The binder covers a mostly helical surface on a response regulator receiver protein from Alphaproteobacteria. Hydrophobic side chains run along one target helix, bordered by acidic residues and a neighboring loop.

Target sequence: MTAKRSMKASAVLVVEDDDLVRLCAVEMLEDAGFTIVEARHADEAWFILHERSDIGALFTDVDMPGTMCGVTLAGRVHDAWPDIRLVVTSGRQRFADGEIPDHGRFVPKPYSLDQVVDAIQHAV

Starting binder: MAYARAGARNDPAYQARERERLLKVIQKDQERFREYYRQGVYDDEVRFLKQLLRQLMERFRRRFLRQ

This is the structural model for those sequences.
């Protein structure tokens, strides 16, 4: 019997509409050893979550345009997949402790690799 | 065969796709910053994006222009 799977054995779903921001997040998290799946908006993320069983964390921008914002997405993910770790980021909004379901973490923009990795590892 | 297959990051086709993708984003965002300059936009979001572009360009240099 092997040891329990680490967070690095599960994929992180990165949801970000800005190509530069999304690519930078993907590149730095892949360098840190994470497996990354990308989405440009909440509807795409929602579809991916229903198609894959290996998503262990959601890292989503809440400032996205479209029919569903990142806060709504995080709430729906919490309801449907309570084991998925929630990390939200914003440059325009701030979130108090407890506003993110399931002990999720808020990472303000601008952020560093260390901030995002720490948030993913500690979002229980 | 499956046992000899390298991971995705070692695959030459993957490396080529990643090089092309990074370059396209760099070029697109250099034009975005020219547009911000013409419009006089200099807020904190622009500063963040400039920092990210600088980081991505440095990463591209290290990954594809070094041994």
């Amino acid at each position: 019997m092997t040891a329990k799977r680490s967070m690095k054995a599960s994929a992180v779903l990165v949801v970000e509409d800005d190509d530069l921001v999304r690519l930078c997040a993907v590149e730095m998290l892949e360098d840190a050893g994470f497996t990354i799946v990308e989405a440009r908006h909440a509807d795409e993320a929602w579809f991916i979550l229903h198609e894959r069983s290996d998503i262990g964390a959601l890292f989503t921008d809440v400032d996205m345009p479209g029919t569903m914002c990142g806060v709504t997405l995080a709430g729906r993910v919490h309801d449907a997949w309570p084991d998925i770790r929630l990390v939200v980021t914003s440059g325009r909004q701030r979130f108090a402790d407890g506003e993110i379901p399931d002990h999720g973490r808020f990472v303000p923009k601008p952020y560093s690799l260390d901030q995002v990795v720490d948030a993913i590892q500690h979002a229980v | 065969m499956a046992y000899a297959r390298a991971g995705a990051r070692n695959d030459p086709a993957y490396q080529a796709r990643e090089r092309e993708r990074l370059l396209k984003v760099i070029q697109k965002d250099q034009e975005r910053f020219r547009e911000y300059y013409r419009q006089g936009v200099y807020d904190d979001e622009v500063r963040f994006l400039k920092q990210l572009l600088r980081q991505l360009m440095e990463r591209f240099r290290r990954r594809f222009l070094r041994q």

The binder lays two helices across this surface. Its first helix meets target Asp18, Asp19, Leu20 and Leu23, while its second reaches from target Pro110 past Leu20 and Cys24 to Glu27 and Asp31. All structures and outcomes here are computed, and none has been checked by experiment. Each candidate edits the reference, meaning the best binder so far, and is compared with it.

Q: What happens with asparagine in place of Lys28 and lysine in place of Arg32?

A: The pair is predicted to be severely damaging. These first-helix residues lose their salt bridges to target Asp19 and Asp18, respectively, and the binder shifts. Asparagine is uncharged, and lysine, though positive, does not reproduce arginine's contact.

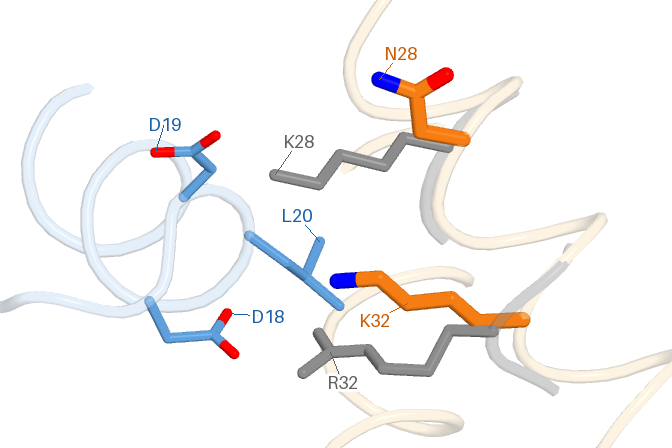
Lysine in place of Arg32 and asparagine in place of Lys28 near target Asp18 and Asp19, with old side chains gray, new ones orange and target residues blue. Each close-up shows one of several predicted models, with close polar atoms joined by dashes; the text goes by what most predictions agree on, which may be fewer bonds.

Q: How about asparagine in place of Arg21, proline in place of Leu22 and asparagine in place of Arg59?

A: These edits are predicted to be severely damaging, and the binder cannot be placed reliably. The arginines pair with target Glu38 and Asp31 in the reference, and Leu22 touches target Leu23. Lost charges and a helix-breaking proline are both plausible causes.

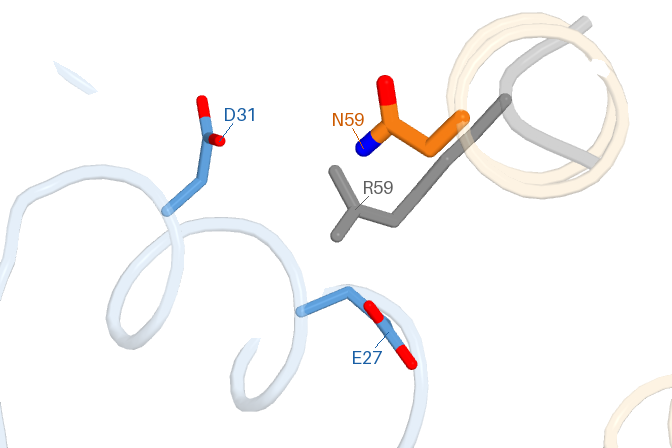
Asparagine in place of Arg59, with target Glu27 and Asp31.

Q: What of phenylalanine in place of Gln55 and lysine in place of Arg59?

A: This second-helix pair is predicted to be advantageous and becomes the reference. Gln55 has no lasting contact, whereas phenylalanine rests against target Cys24, Glu27 and Met28, probably burying more hydrophobic surface. Lysine keeps the bridge to target Asp31 and adds one to Glu27. Either edit could account for the gain.

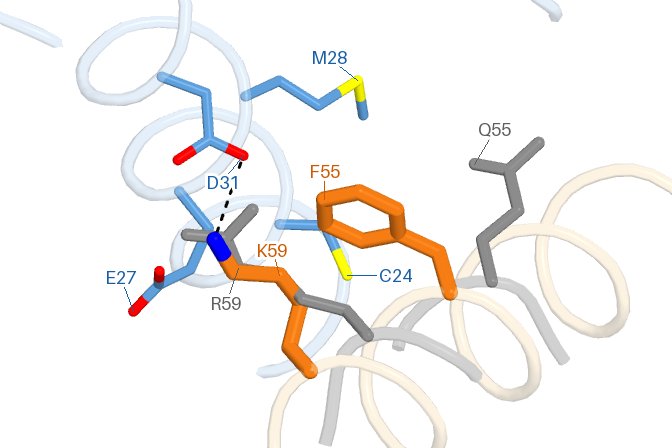
Lysine in place of Arg59 and phenylalanine in place of Gln55, with target Cys24, Glu27, Met28 and Asp31.

Q: How does tyrosine fare in place of both Leu49 and Leu52?

A: It is predicted to be damaging. Binder position 49 trades target Leu20 for Val21, while position 52 keeps its partners and adds Pro110. Binder Phe48 loses target Tyr111, and binder Lys59 loses its Glu27 bridge, suggesting that the bulky rings unseat the second helix.

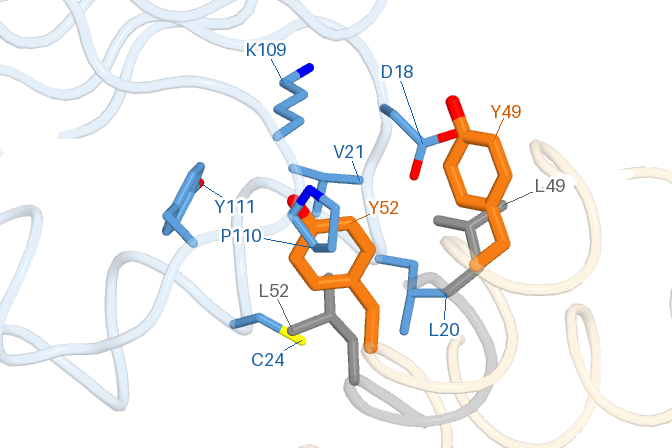
Tyrosine in place of Leu52 and Leu49, with target Leu20, Val21, Cys24 and Pro110.

Q: What follows from aspartate in place of both Arg21 and Leu22, with tyrosine in place of Phe48?

A: The combination is predicted to be heavily damaging, leaving no dependable binding arrangement. The aspartates replace the partners of target Glu38 and Leu23, and may be repelled by this acidic surface. Tyrosine's effect beside the target loop cannot be separated from theirs.

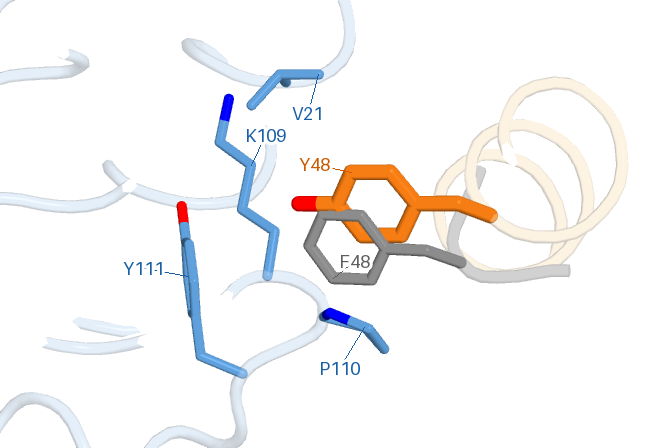
Tyrosine in place of Phe48, with target Lys109, Pro110 and Tyr111.

Q: And glutamate in place of Arg9, with isoleucine in place of Leu53?

A: A severely damaging result is predicted. Reversing the charge in the binder's opening loop removes a salt bridge to target Glu30. Isoleucine still touches target Leu20, so the charge is the more visible suspect, although branching near the backbone could also disturb the helix.

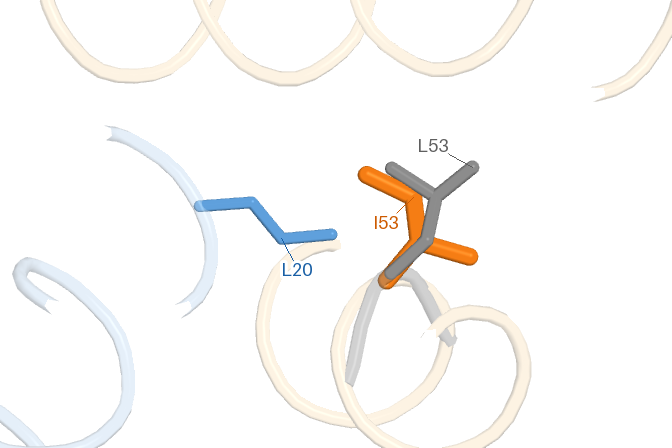
Isoleucine in place of Leu53, with target Leu20.

Q: What about tyrosine in place of Phe48, isoleucine in place of Leu49 and phenylalanine in place of Leu53?

A: Together they are predicted to be strongly damaging. Tyrosine loses target Tyr111, and the other new side chains only graze target Leu20. Binder Leu56 also loses target Cys24, and binder Lys59 its Glu27 bridge. Shape appears to matter here as well as hydrophobicity.

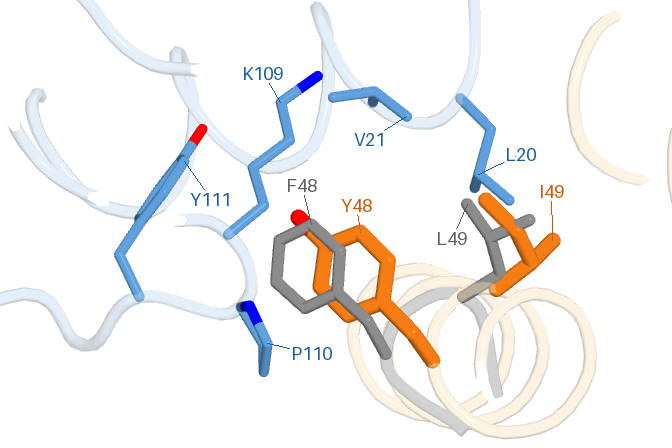
Tyrosine in place of Phe48 and isoleucine in place of Leu49, with target Leu20, Val21 and Tyr111.

Q: What comes of asparagine in place of Arg5, tyrosine in place of Glu18 and methionine in place of Leu22?

A: The set is predicted to be advantageous and is carried forward as the reference. Binder Glu18 sits near the like-charged target Glu27, whereas tyrosine hydrogen-bonds to that residue and lies against it and Leu23. Methionine preserves the contact with target Leu23, and asparagine gives up a bridge to target Glu30. Relieving the repulsion is a likely explanation, though that edit is not tested alone.

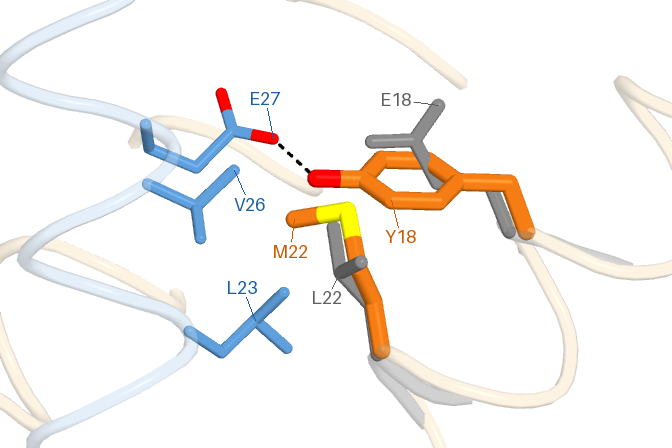
Tyrosine in place of Glu18 and methionine in place of Leu22, with target Leu23 and Glu27.

Q: What is the effect of serine in place of Met1 and histidine in place of Arg54?

A: The pair is predicted to be tolerated, with no real change, so the reference stays. Neither the binder's tip nor this second-helix position holds on to the target, before or after.

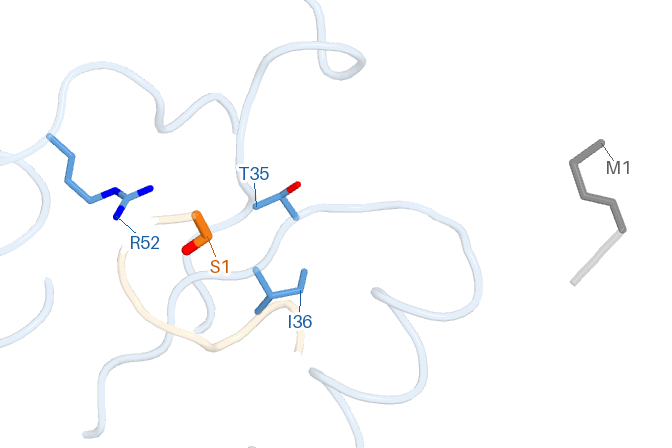
Serine in place of Met1, with the old binder overlaid on the new pose, near target Thr35, Ile36 and Arg52.

Q: How about isoleucine in place of Val25 and arginine in place of Tyr36?

A: This first-helix candidate is predicted to be damaging. Isoleucine keeps valine's contacts with target Asp19, Leu20 and Leu23, and position 36 engages the target in neither form. The contacts leave the decline unexplained.

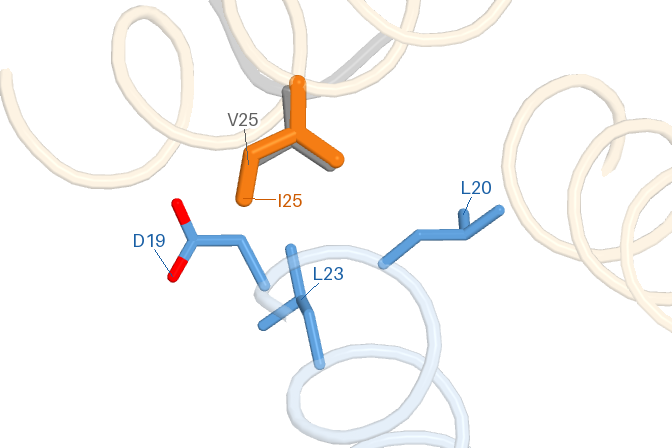
Isoleucine in place of Val25, with target Asp19, Leu20 and Leu23.

Q: What of serine in place of Met1, leucine in place of Arg47 and tryptophan in place of Phe48?

A: These are predicted to be tolerated, without gain. Tryptophan retains target Lys109, Pro110 and Tyr111, reaches Val21 and hydrogen-bonds to the Tyr111 backbone, while the other positions stay out of contact. The larger ring seems to fit, but extra contacts do not guarantee improvement.

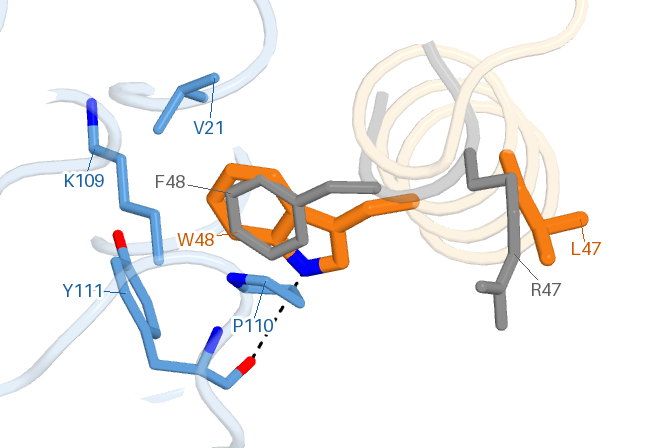
Tryptophan in place of Phe48 and leucine in place of Arg47, with target Val21, Pro110 and Tyr111.

Q: And glutamate in place of Ala2, aspartate in place of Tyr42 and tryptophan in place of Phe48?

A: The prediction is neutral. Tryptophan again adds target Val21, now without the hydrogen bond. The new acids lie in binder loops that do not engage the target, which may be why they are tolerated.

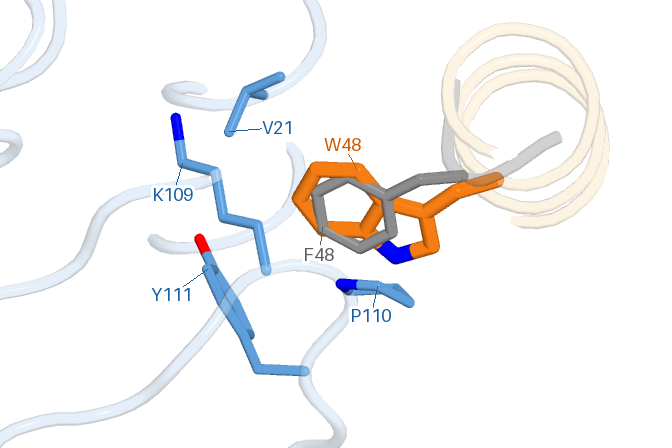
Tryptophan in place of Phe48, with target Val21, Lys109, Pro110 and Tyr111.

Q: What happens with isoleucine in place of Val25 and threonine in place of Val46?

A: This pair is predicted to be tolerated, level with the reference. Isoleucine keeps the same target partners, and binder position 46 has none. That shifts suspicion for the earlier decline toward arginine in place of Tyr36.

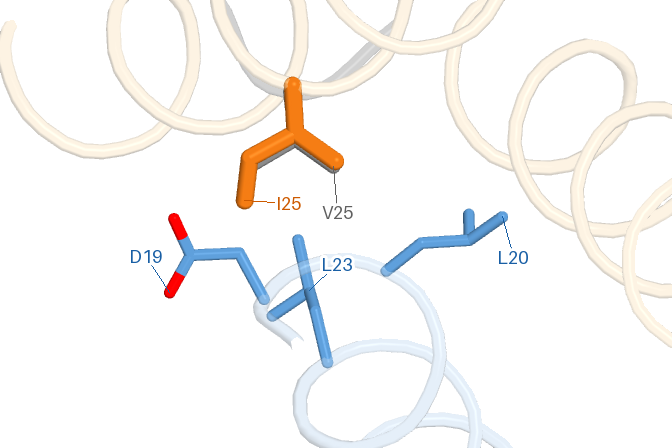
Isoleucine in place of Val25, with target Asp19, Leu20 and Leu23.

Q: What about glutamate in place of Ala2, isoleucine in place of Val25 and tryptophan in place of Phe48?

A: Again the edits are predicted to be tolerated, and the reference stands. Glutamate finds no partner, isoleucine matches valine's contacts and tryptophan adds target Val21. Enlarging both hydrophobic side chains brings no evident benefit.

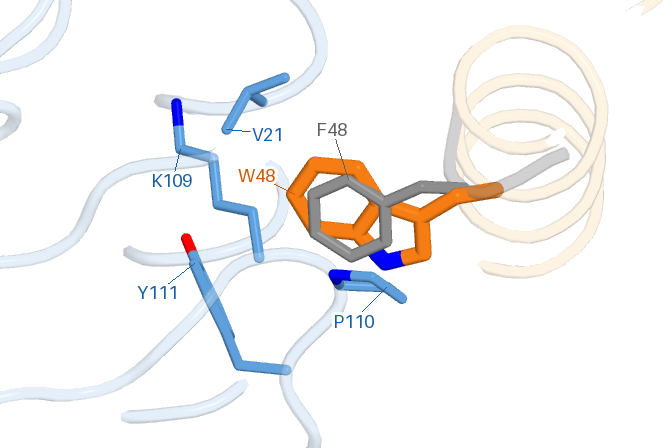
Tryptophan in place of Phe48, with target Val21, Pro110 and Tyr111.

Q: How does the binder fare with aspartate in place of Ala8, glutamate in place of Ala13 and arginine in place of Tyr36?

A: The edits are predicted to be damaging, though none of these positions makes a lasting target contact. Both candidates with arginine at 36 decline, so Tyr36 may support the binder's own fold. The added acids could also contribute.

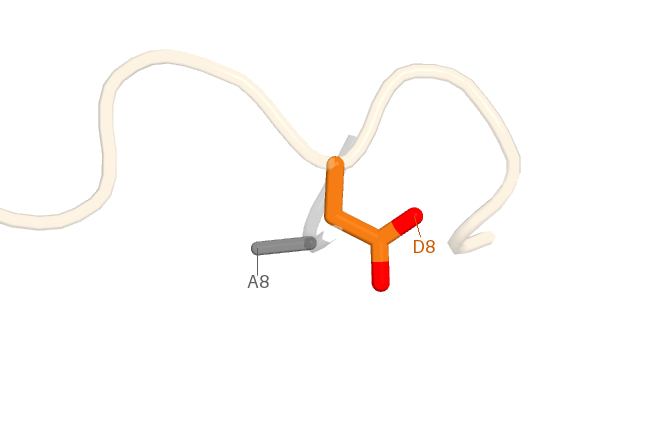
Aspartate in place of Ala8, with no target residue close enough to draw.

Q: What follows from glutamate in place of Tyr3, alanine in place of Arg21 and lysine in place of Leu56?

A: A severely damaging outcome is predicted, with no trustworthy placement of the binder. Tyr3 has no regular partner, but alanine cannot bridge to target Glu38. Lysine brings charge to where leucine nestles among target Leu20, Leu23 and Cys24, which is probably costly.

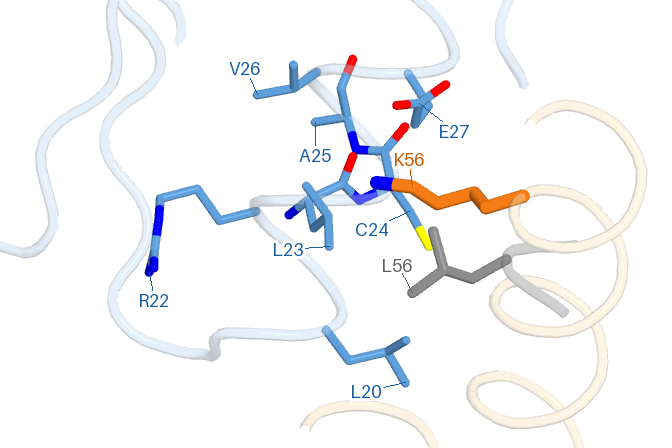
Lysine in place of Leu56, overlaid on the earlier design's pose, with target Leu20, Leu23 and Cys24.

Q: What comes of tyrosine in place of Met22 and asparagine in place of Val25?

A: The pair is predicted to be strongly damaging. Tyrosine leaves target Leu23 to hydrogen-bond with Glu27, and asparagine trades packing against target Leu20 for a hydrogen bond to its backbone. These polar contacts apparently fail to repay the lost hydrophobic ones.

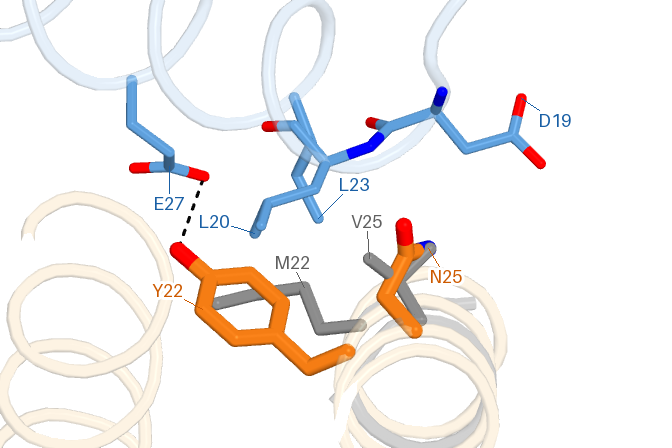
Asparagine in place of Val25 and tyrosine in place of Met22, with target Leu20, Leu23 and Glu27.

The best design overall carries Asn5, Tyr18, Met22, Phe55 and Lys59. Its predicted interface is confident and far better than the starting binder's.

Final binder: MAYANAGARNDPAYQARYRERMLKVIQKDQERFREYYRQGVYDDEVRFLKQLLRFLMEKFRRRFLRQ

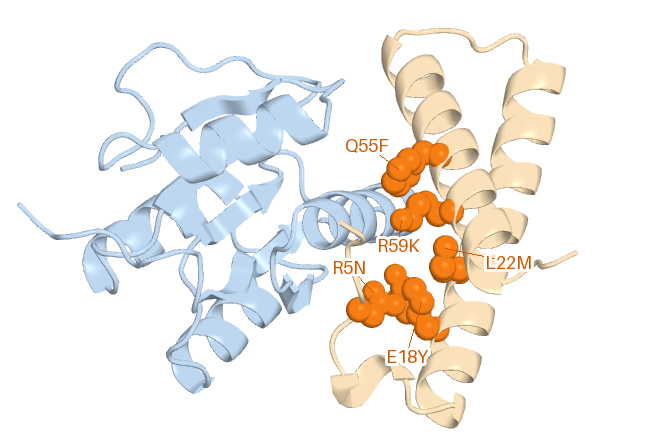
The final complex, with the target pale blue, the binder pale orange and side chains that differ from the start as orange spheres.

The predictions favor a hydrophobic center over target Leu20, Val21, Leu23 and Cys24. In the binder, that means leucines at 49, 52, 53 and 56, methionine or leucine at 22, and valine or isoleucine at 25. Phe55 extends the cover to target Met28, and phenylalanine or tryptophan at 48 meets the target loop around Pro110.

Around this center, they favor positive partners for the target's acids: binder Arg9 for Glu30, Arg21 for Glu38, Lys28 for Asp19, Arg32 for Asp18, Lys59 for Glu27 and Asp31, and Arg63 for Glu27. Binder Tyr18 offers target Glu27 a hydrogen bond without a competing charge.

Since the edits come in groups, the cautions are inferences. The predictions argue against acids facing the acidic rim, polar or charged residues in the center, rings replacing the second helix's leucines, proline within the first helix, and arginine in place of Tyr36.